Mutations at the interface of a nanobody and a Schlafen AlbA-2 domain

The target is a Schlafen AlbA-2 domain-containing protein from Candidatus Desantisbacteria.

Target sequence: MFLLANQEDLEKLLTELKVLSKETEWVEFKVDHYDPQEIGEYISALSNSACLHHKEKGYLVFGIEDKTHNVMGTHIKPKQKKVRGEELEHWLARQLNPRIDFVIHEFPYSGQKKRQSISKTKGLMIAIIRN

Starting nanobody, numbered sequentially along the chain: QVQLVESGGGLVQPGGSLRLSCAASRSISSLYYAGWYRQAPGKERESVASHNDEGEALYADSVKGRFTISRDNAKNTVYLQMNSLKPEDTAVYYCTTRLKGSREDSWGQGTQVTVSS

Predicted complex (target, then binder):
Amino acid sequence: MFLLANQEDLEKLLTELKVLSKETEWVEFKVDHYDPQEIGEYISALSNSACLHHKEKGYLVFGIEDKTHNVMGTHIKPKQKKVRGEELEHWLARQLNPRIDFVIHEFPYSGQKKRQSISKTKGLMIAIIRN
Amino acid sequence: QVQLVESGGGLVQPGGSLRLSCAASRSISSLYYAGWYRQAPGKERESVASHNDEGEALYADSVKGRFTISRDNAKNTVYLQMNSLKPEDTAVYYCTTRLKGSREDSWGQGTQVTVSS
């Protein structure tokens, strides 16, 4: 059901998402702060917004500054982080009613090469949400 | 639900240092996130540094190597050590945190940092 993507494809996708208008309703950028309940609410809202705009997918990205689109990285580990003993990604899937299909990728990103010769790779997280 | 008060801002010459403090009204030993944002006149507010619940720090590329975020749980205080300051660091600096169990970020009122000769 879910599309699996390699690191190179995810980096290309992120680059495309960053050039979209900052008011794009099916894409949400966050840096590193989260509440598990809010992540679920974002997934639901992005699924609806994608549908309303005739997009196949919504995107929730952690590690990107919302206003500037600067790459900050994130330490969120959805496959390791627990909510009352349950893995975060599994907990999210169970909380969404009606069910929303999504897949979470954690990937390194090093796309900032203009200011300094080598930007350090930063870990990002993207949830790809099917409407 | 936590009140945050920043201090330590001021006027400093290029190359100088400042340490910002952010005093919290209750314990910060159990948080999702603590961080510093800044906003220069006419610009969007941007993240500068953050500290997660595992003690890992993130920095904007523009300040990495010059700024250090830290916290002292005994004093309920988050710090931003700013070294090698540049005129482009001039901004109002805001402290923010989210305690575990909270649904909202808490924000301070901000402290002005001005880097000028």

All structures and binding outcomes here are computed, not measured.

With N52D, in the binder's CDR2, predicted binding gets much better than that of the starting design. Asn52 hydrogen-bonds to target His75, whereas Asp52 packs against it and the binder's Ser50 and Glu56 take up the hydrogen bonding. Binder Glu46 also bonds to target Asn70, while binder Leu58 leaves target Asp32. The negative charge may suit a loop bearing Lys77 and Lys81. This mutant becomes the reference, the best design so far.

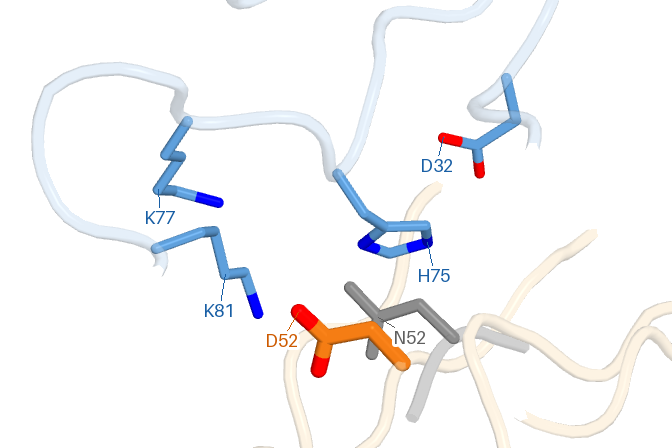
N52D near target Asp32, His75, Lys77 and Lys81, with the old side chain gray, the new one orange and target residues blue. Throughout, dashed lines are the polar contacts of just the one model drawn; the text goes by what most predictions agree on, which may be fewer bonds.

The Y32Q mutant, altered in CDR1, has about the same computed affinity as the reference. Tyr32 rests on target Asp35 and Pro36; the flexible Gln32 instead lies against target Tyr34 and hydrogen-bonds to its backbone. Binder Arg103 loses its salt bridge to target Glu38. Gains and losses may cancel, and the mutation is not kept.

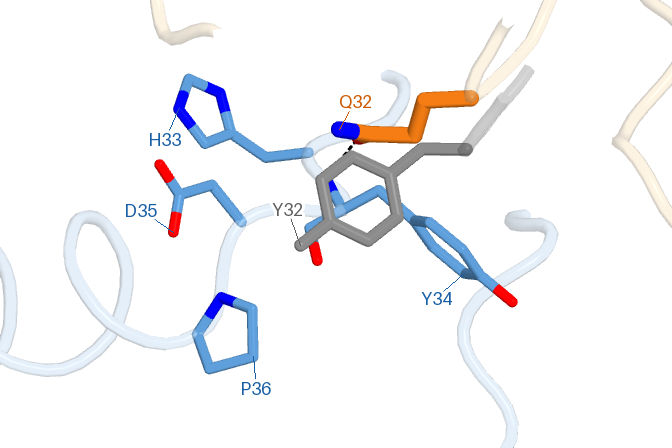
Y32Q with target His33, Tyr34, Asp35 and Pro36.

The CDR1 double mutant L31F/Y33S should bind about as avidly as the reference. Neither residue at position 31 makes lasting contact, and little Ser33 only grazes the target where Tyr33 leans on His33. Binder Glu44 gains a salt bridge to target Lys67 and binder Arg98 meets His33, but the binder's Glu46 and Arg103 release target Asn70 and Glu38. The tyrosine ring appears dispensable, and the reference stands.

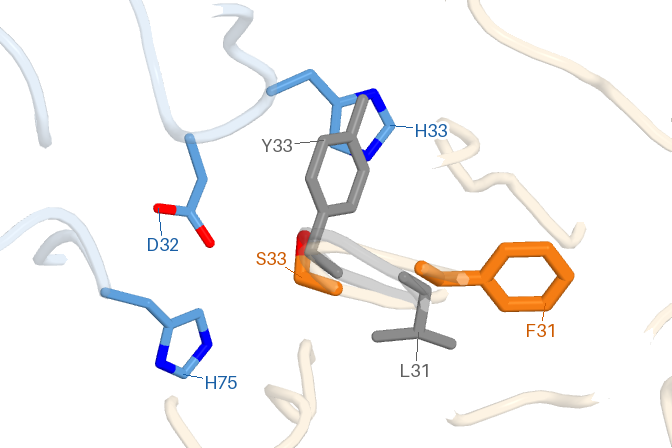
L31F and Y33S with target Asp32, His33 and His75.

For L58W, in CDR2, the model predicts severely impaired binding. Leu58 lies against target Gly73, Thr74 and His75, while the mutant cannot be placed reliably. The indole is probably too bulky for this stretch of loop, so leucine stays.

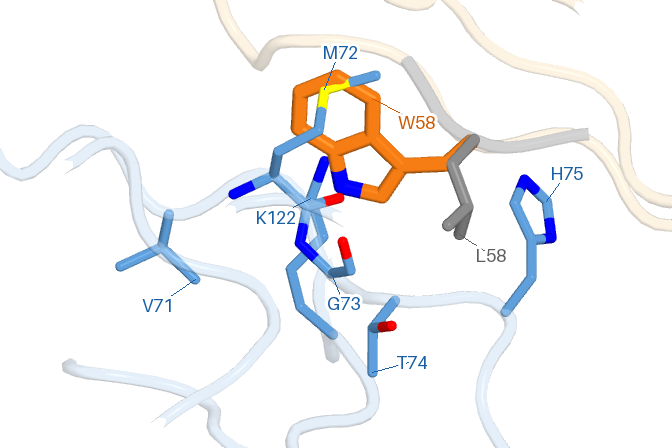
L58W overlaid on the reference pose, beside target Val71 to His75 and Lys122.

Mutant S102E, in CDR3, shows essentially no change in predicted affinity and is set aside. Serine and glutamate both merely brush target Asp35, perhaps too lightly for the added charge to matter. Binder Arg103 again parts from target Glu38 without evident cost.

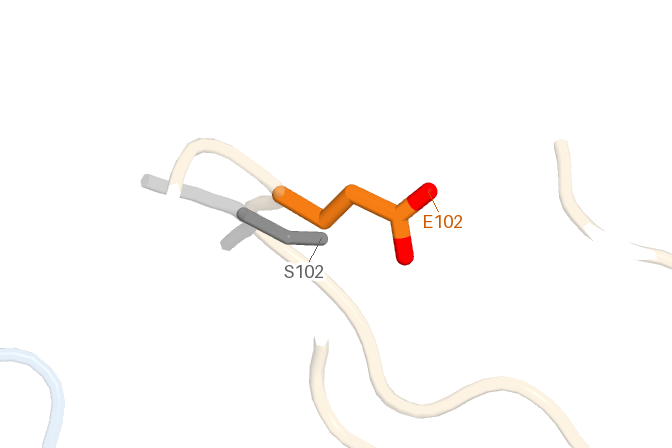
S102E, with no target residue near enough to draw.

When it comes to L58Q, predicted binding gets much worse. Leucine's packing on target Gly73 to His75 gives way to an uncertain complex. Glutamine is of similar size, but its polar amide is presumably a poor substitute for a hydrocarbon surface, and it is rejected.

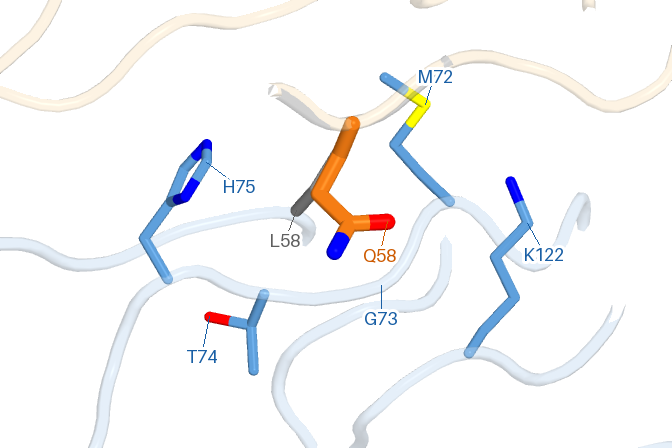
L58Q overlaid on the reference pose, beside target Met72 to His75 and Lys122.

The modelled affinity of the CDR3 mutant R98L is far lower than that of the reference. Arg98 forms a salt bridge with target Glu38, and without it no dependable binding mode emerges. Leucine lacks both the charge and the reach that this acidic patch seems to require. Arginine is retained.

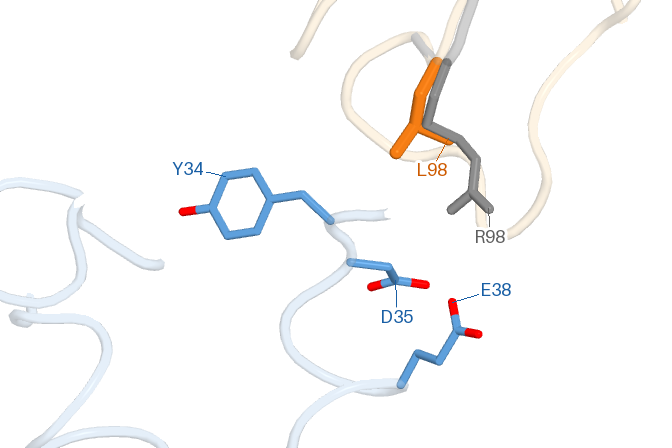
R98L with target Tyr34, Asp35 and Glu38.

The A57S mutant, in CDR2, should bind much as the reference does. Both small side chains only skim target His75, and the added hydroxyl finds no partner on the target. The mutation is not adopted.

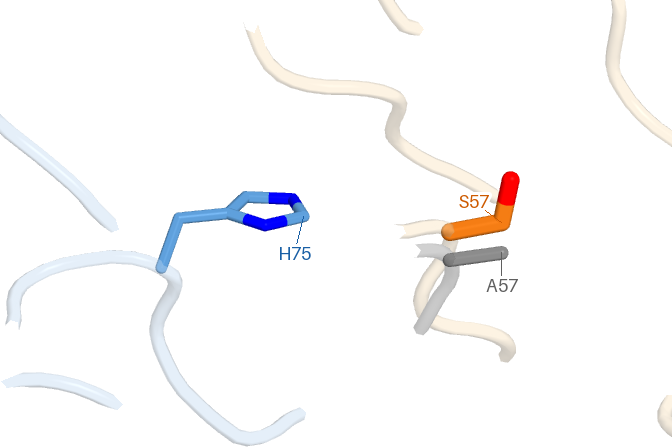
A57S beside target His75.

For Y32Q and Y33S together, the prediction is greatly improved binding. Gln32 trades tyrosine's packing on target Asp35 and Pro36 for a hydrogen bond to the Tyr34 backbone. Ser33 now hydrogen-bonds to target Asp32, makes a backbone hydrogen bond with His33 and touches His75. Binder Arg98 settles against His33, although binder Arg103 loses its bridge to Glu38.

Neither mutation helps in its earlier setting, Y32Q alone or Y33S with L31F, so the benefit seems to belong to the pair. Removing both rings may let CDR1 approach closely enough for short polar contacts. The reference now carries N52D, Y32Q and Y33S.

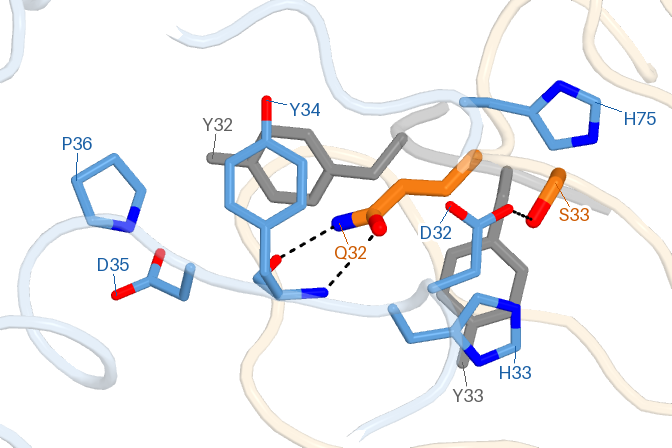
Y32Q and Y33S with target Asp32 to Pro36 and His75.

Mutant G101A, in CDR3, shows a loss in predicted affinity and is discarded. Glycine's faint contact with target Asp35 disappears. Binder Ser33 gains a hydrogen bond to target His33 but leaves His75, and binder Lys64 leaves target Lys120. The loop may need a backbone shape that glycine adopts more easily.

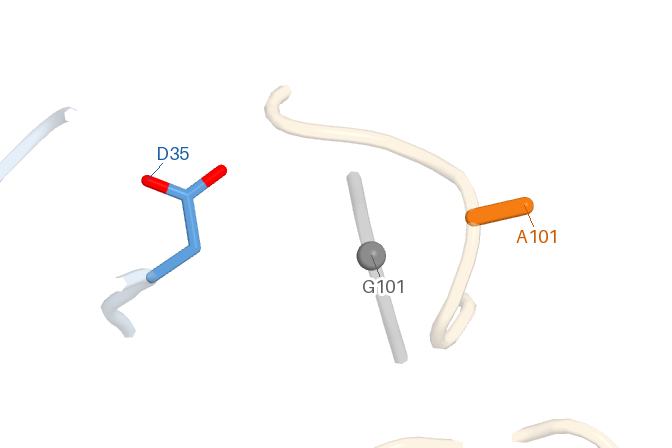
G101A beside target Asp35.

With L58P and D105E, predicted binding gets far worse. In the reference, Leu58 covers target Gly73 to His75, and Asp105 in CDR3 packs against and hydrogen-bonds to target His33; the mutant has no trustworthy pose. Proline could distort the backbone and glutamate could overreach, but their effects cannot be separated. Neither is kept.

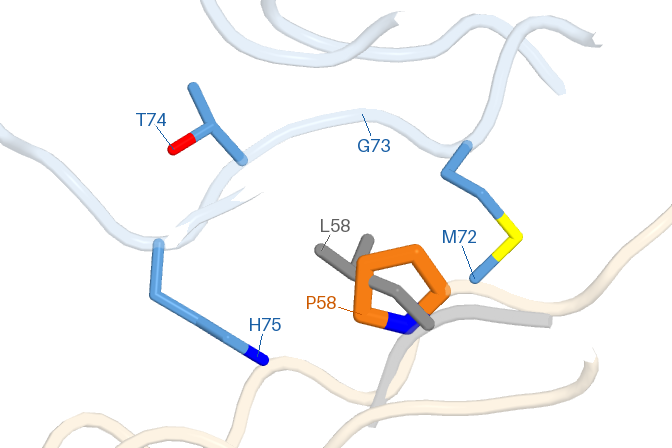
L58P overlaid on the reference pose, beside target Met72 to His75.

The CDR3 mutant S102N/R103Q has a much lower computed affinity than the reference and is dropped. Ser102 hardly meets target Tyr34 and Asp35, whereas Arg103 now lies on Asp35 and forms a salt bridge with Glu41. The mutant's placement is unresolved. Since position 102 tolerates glutamate in an earlier design, the lost positive charge is the likelier cause, though it is not tested alone.

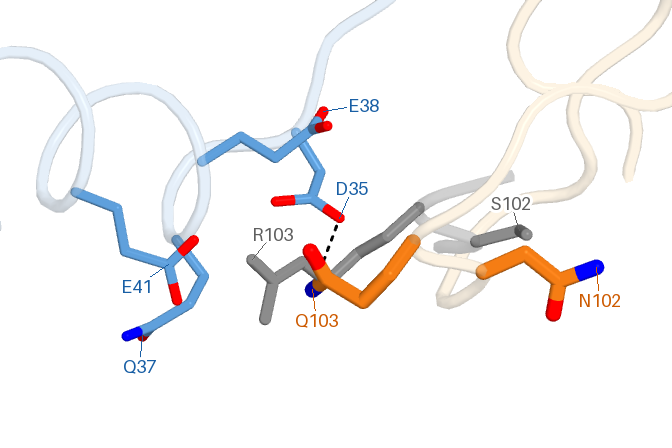
S102N and R103Q with target Asp35, Gln37, Glu38 and Glu41.

The A57G/D105M mutant should bind far less avidly than the reference, which is retained. No credible complex is obtained. Ala57 has only marginal contact with target His75, while methionine cannot reproduce the hydrogen bond from Asp105 to target His33. That loss is a plausible cause, but glycine might also loosen CDR2.

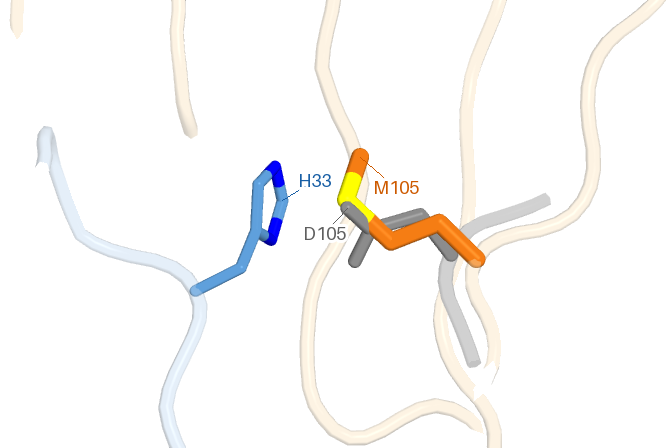
D105M beside target His33.

For Y59G, in CDR2, the model predicts impaired binding. The backbone hydrogen bond to target Lys122 survives, and binder Ala60 even gains contact with target Met72, so the contacts do not explain the decline. Tyrosine may steady the strand that carries binder Leu58, and it remains in place.

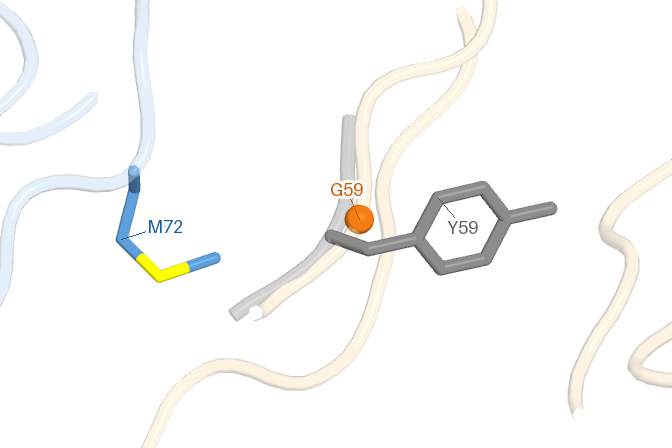
Y59G beside target Met72.

Mutant L58I shows a large loss in predicted affinity and is not taken further. Isoleucine matches leucine in size and hydrophobicity, yet no reliable pose replaces the packing on target Gly73 to His75. Branching next to the backbone may spoil the fit, suggesting that shape matters as well as chemistry.

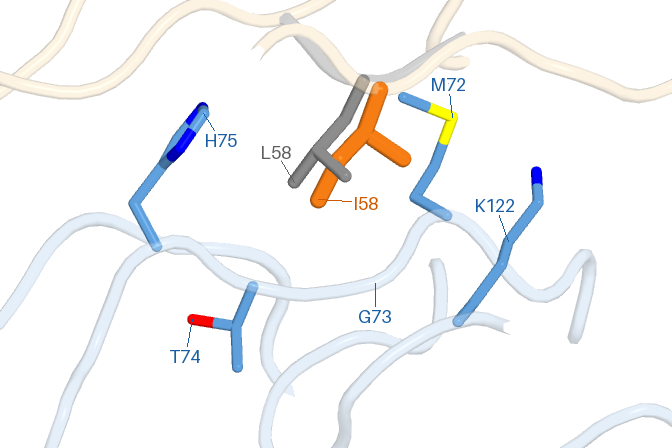
L58I overlaid on the reference pose, beside target Met72 to His75 and Lys122.

As for L58T, predicted binding gets much worse, and the mutant's position on the target is uncertain. Threonine is shorter, more polar and branched like isoleucine, so it probably cannot cover target Gly73 to His75 as leucine does. The reference is unchanged.

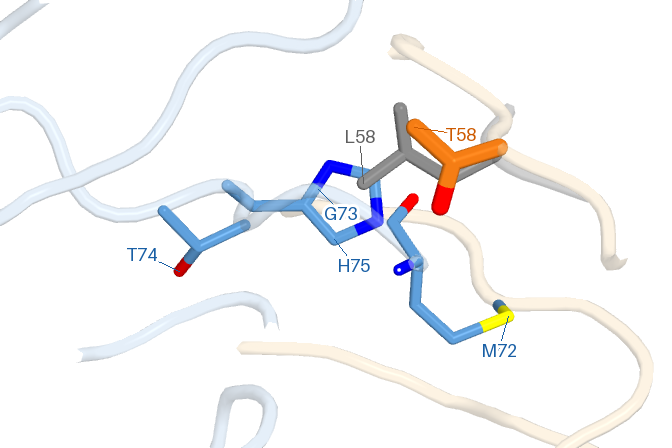
L58T overlaid on the reference pose, beside target Met72 to His75.

The modelled affinity of the CDR1 mutant A34M is higher than that of the reference. Neither alanine nor methionine holds a contact with the target. Neighboring Ser33 gains a hydrogen bond to target His33, but so it does in the weaker G101A mutant, making this an incomplete explanation. Methionine may support CDR1 from within the nanobody, and it is kept.

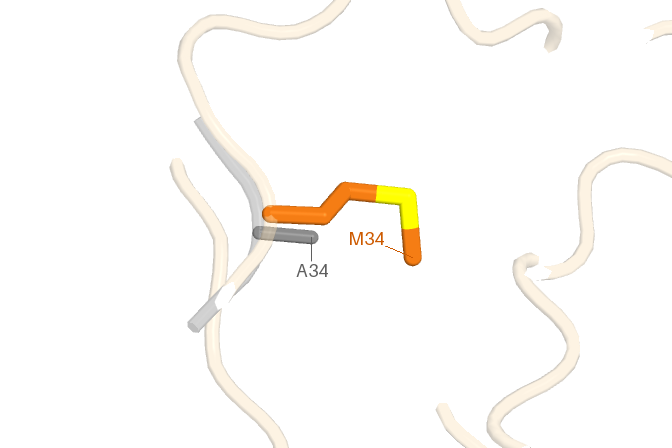
A34M, with no target residue near enough to draw.

The best design overall combines Y32Q, Y33S, A34M and N52D. It has a confidently modelled interface and is predicted to bind far better than the starting nanobody.

Final sequence: QVQLVESGGGLVQPGGSLRLSCAASRSISSLQSMGWYRQAPGKERESVASHDDEGEALYADSVKGRFTISRDNAKNTVYLQMNSLKPEDTAVYYCTTRLKGSREDSWGQGTQVTVSS

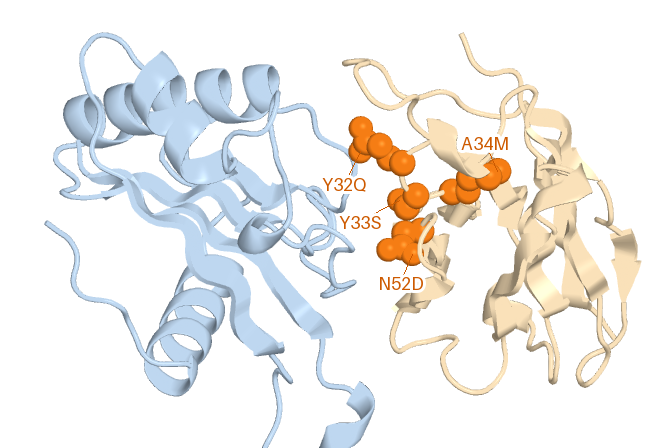
The final complex, with the target pale blue, the binder pale orange and the mutated side chains as orange spheres.

The predictions favor a binder that engages the target loops around His33 and His75 together with the acidic helix bearing Glu38 and Glu41. Around target His75, they favor leucine at binder position 58 and aspartate at 52, with Ser50 and Glu56 supplying hydrogen bonds. Along target Asp32 to Tyr34, they favor polar glutamine and serine together at positions 32 and 33, with methionine at 34. The helix calls for positive charge, from Arg98 and probably Arg103, while Asp105 seems suited to target His33, although neither Arg103 nor Asp105 is mutated alone. The binder's Asp61 and the backbone of Tyr59 hold target Lys122. The changes to avoid are bulkier, polar or differently branched residues at position 58, loss of the CDR3 arginines, glycine in place of Tyr59 and even an added methyl group at Gly101.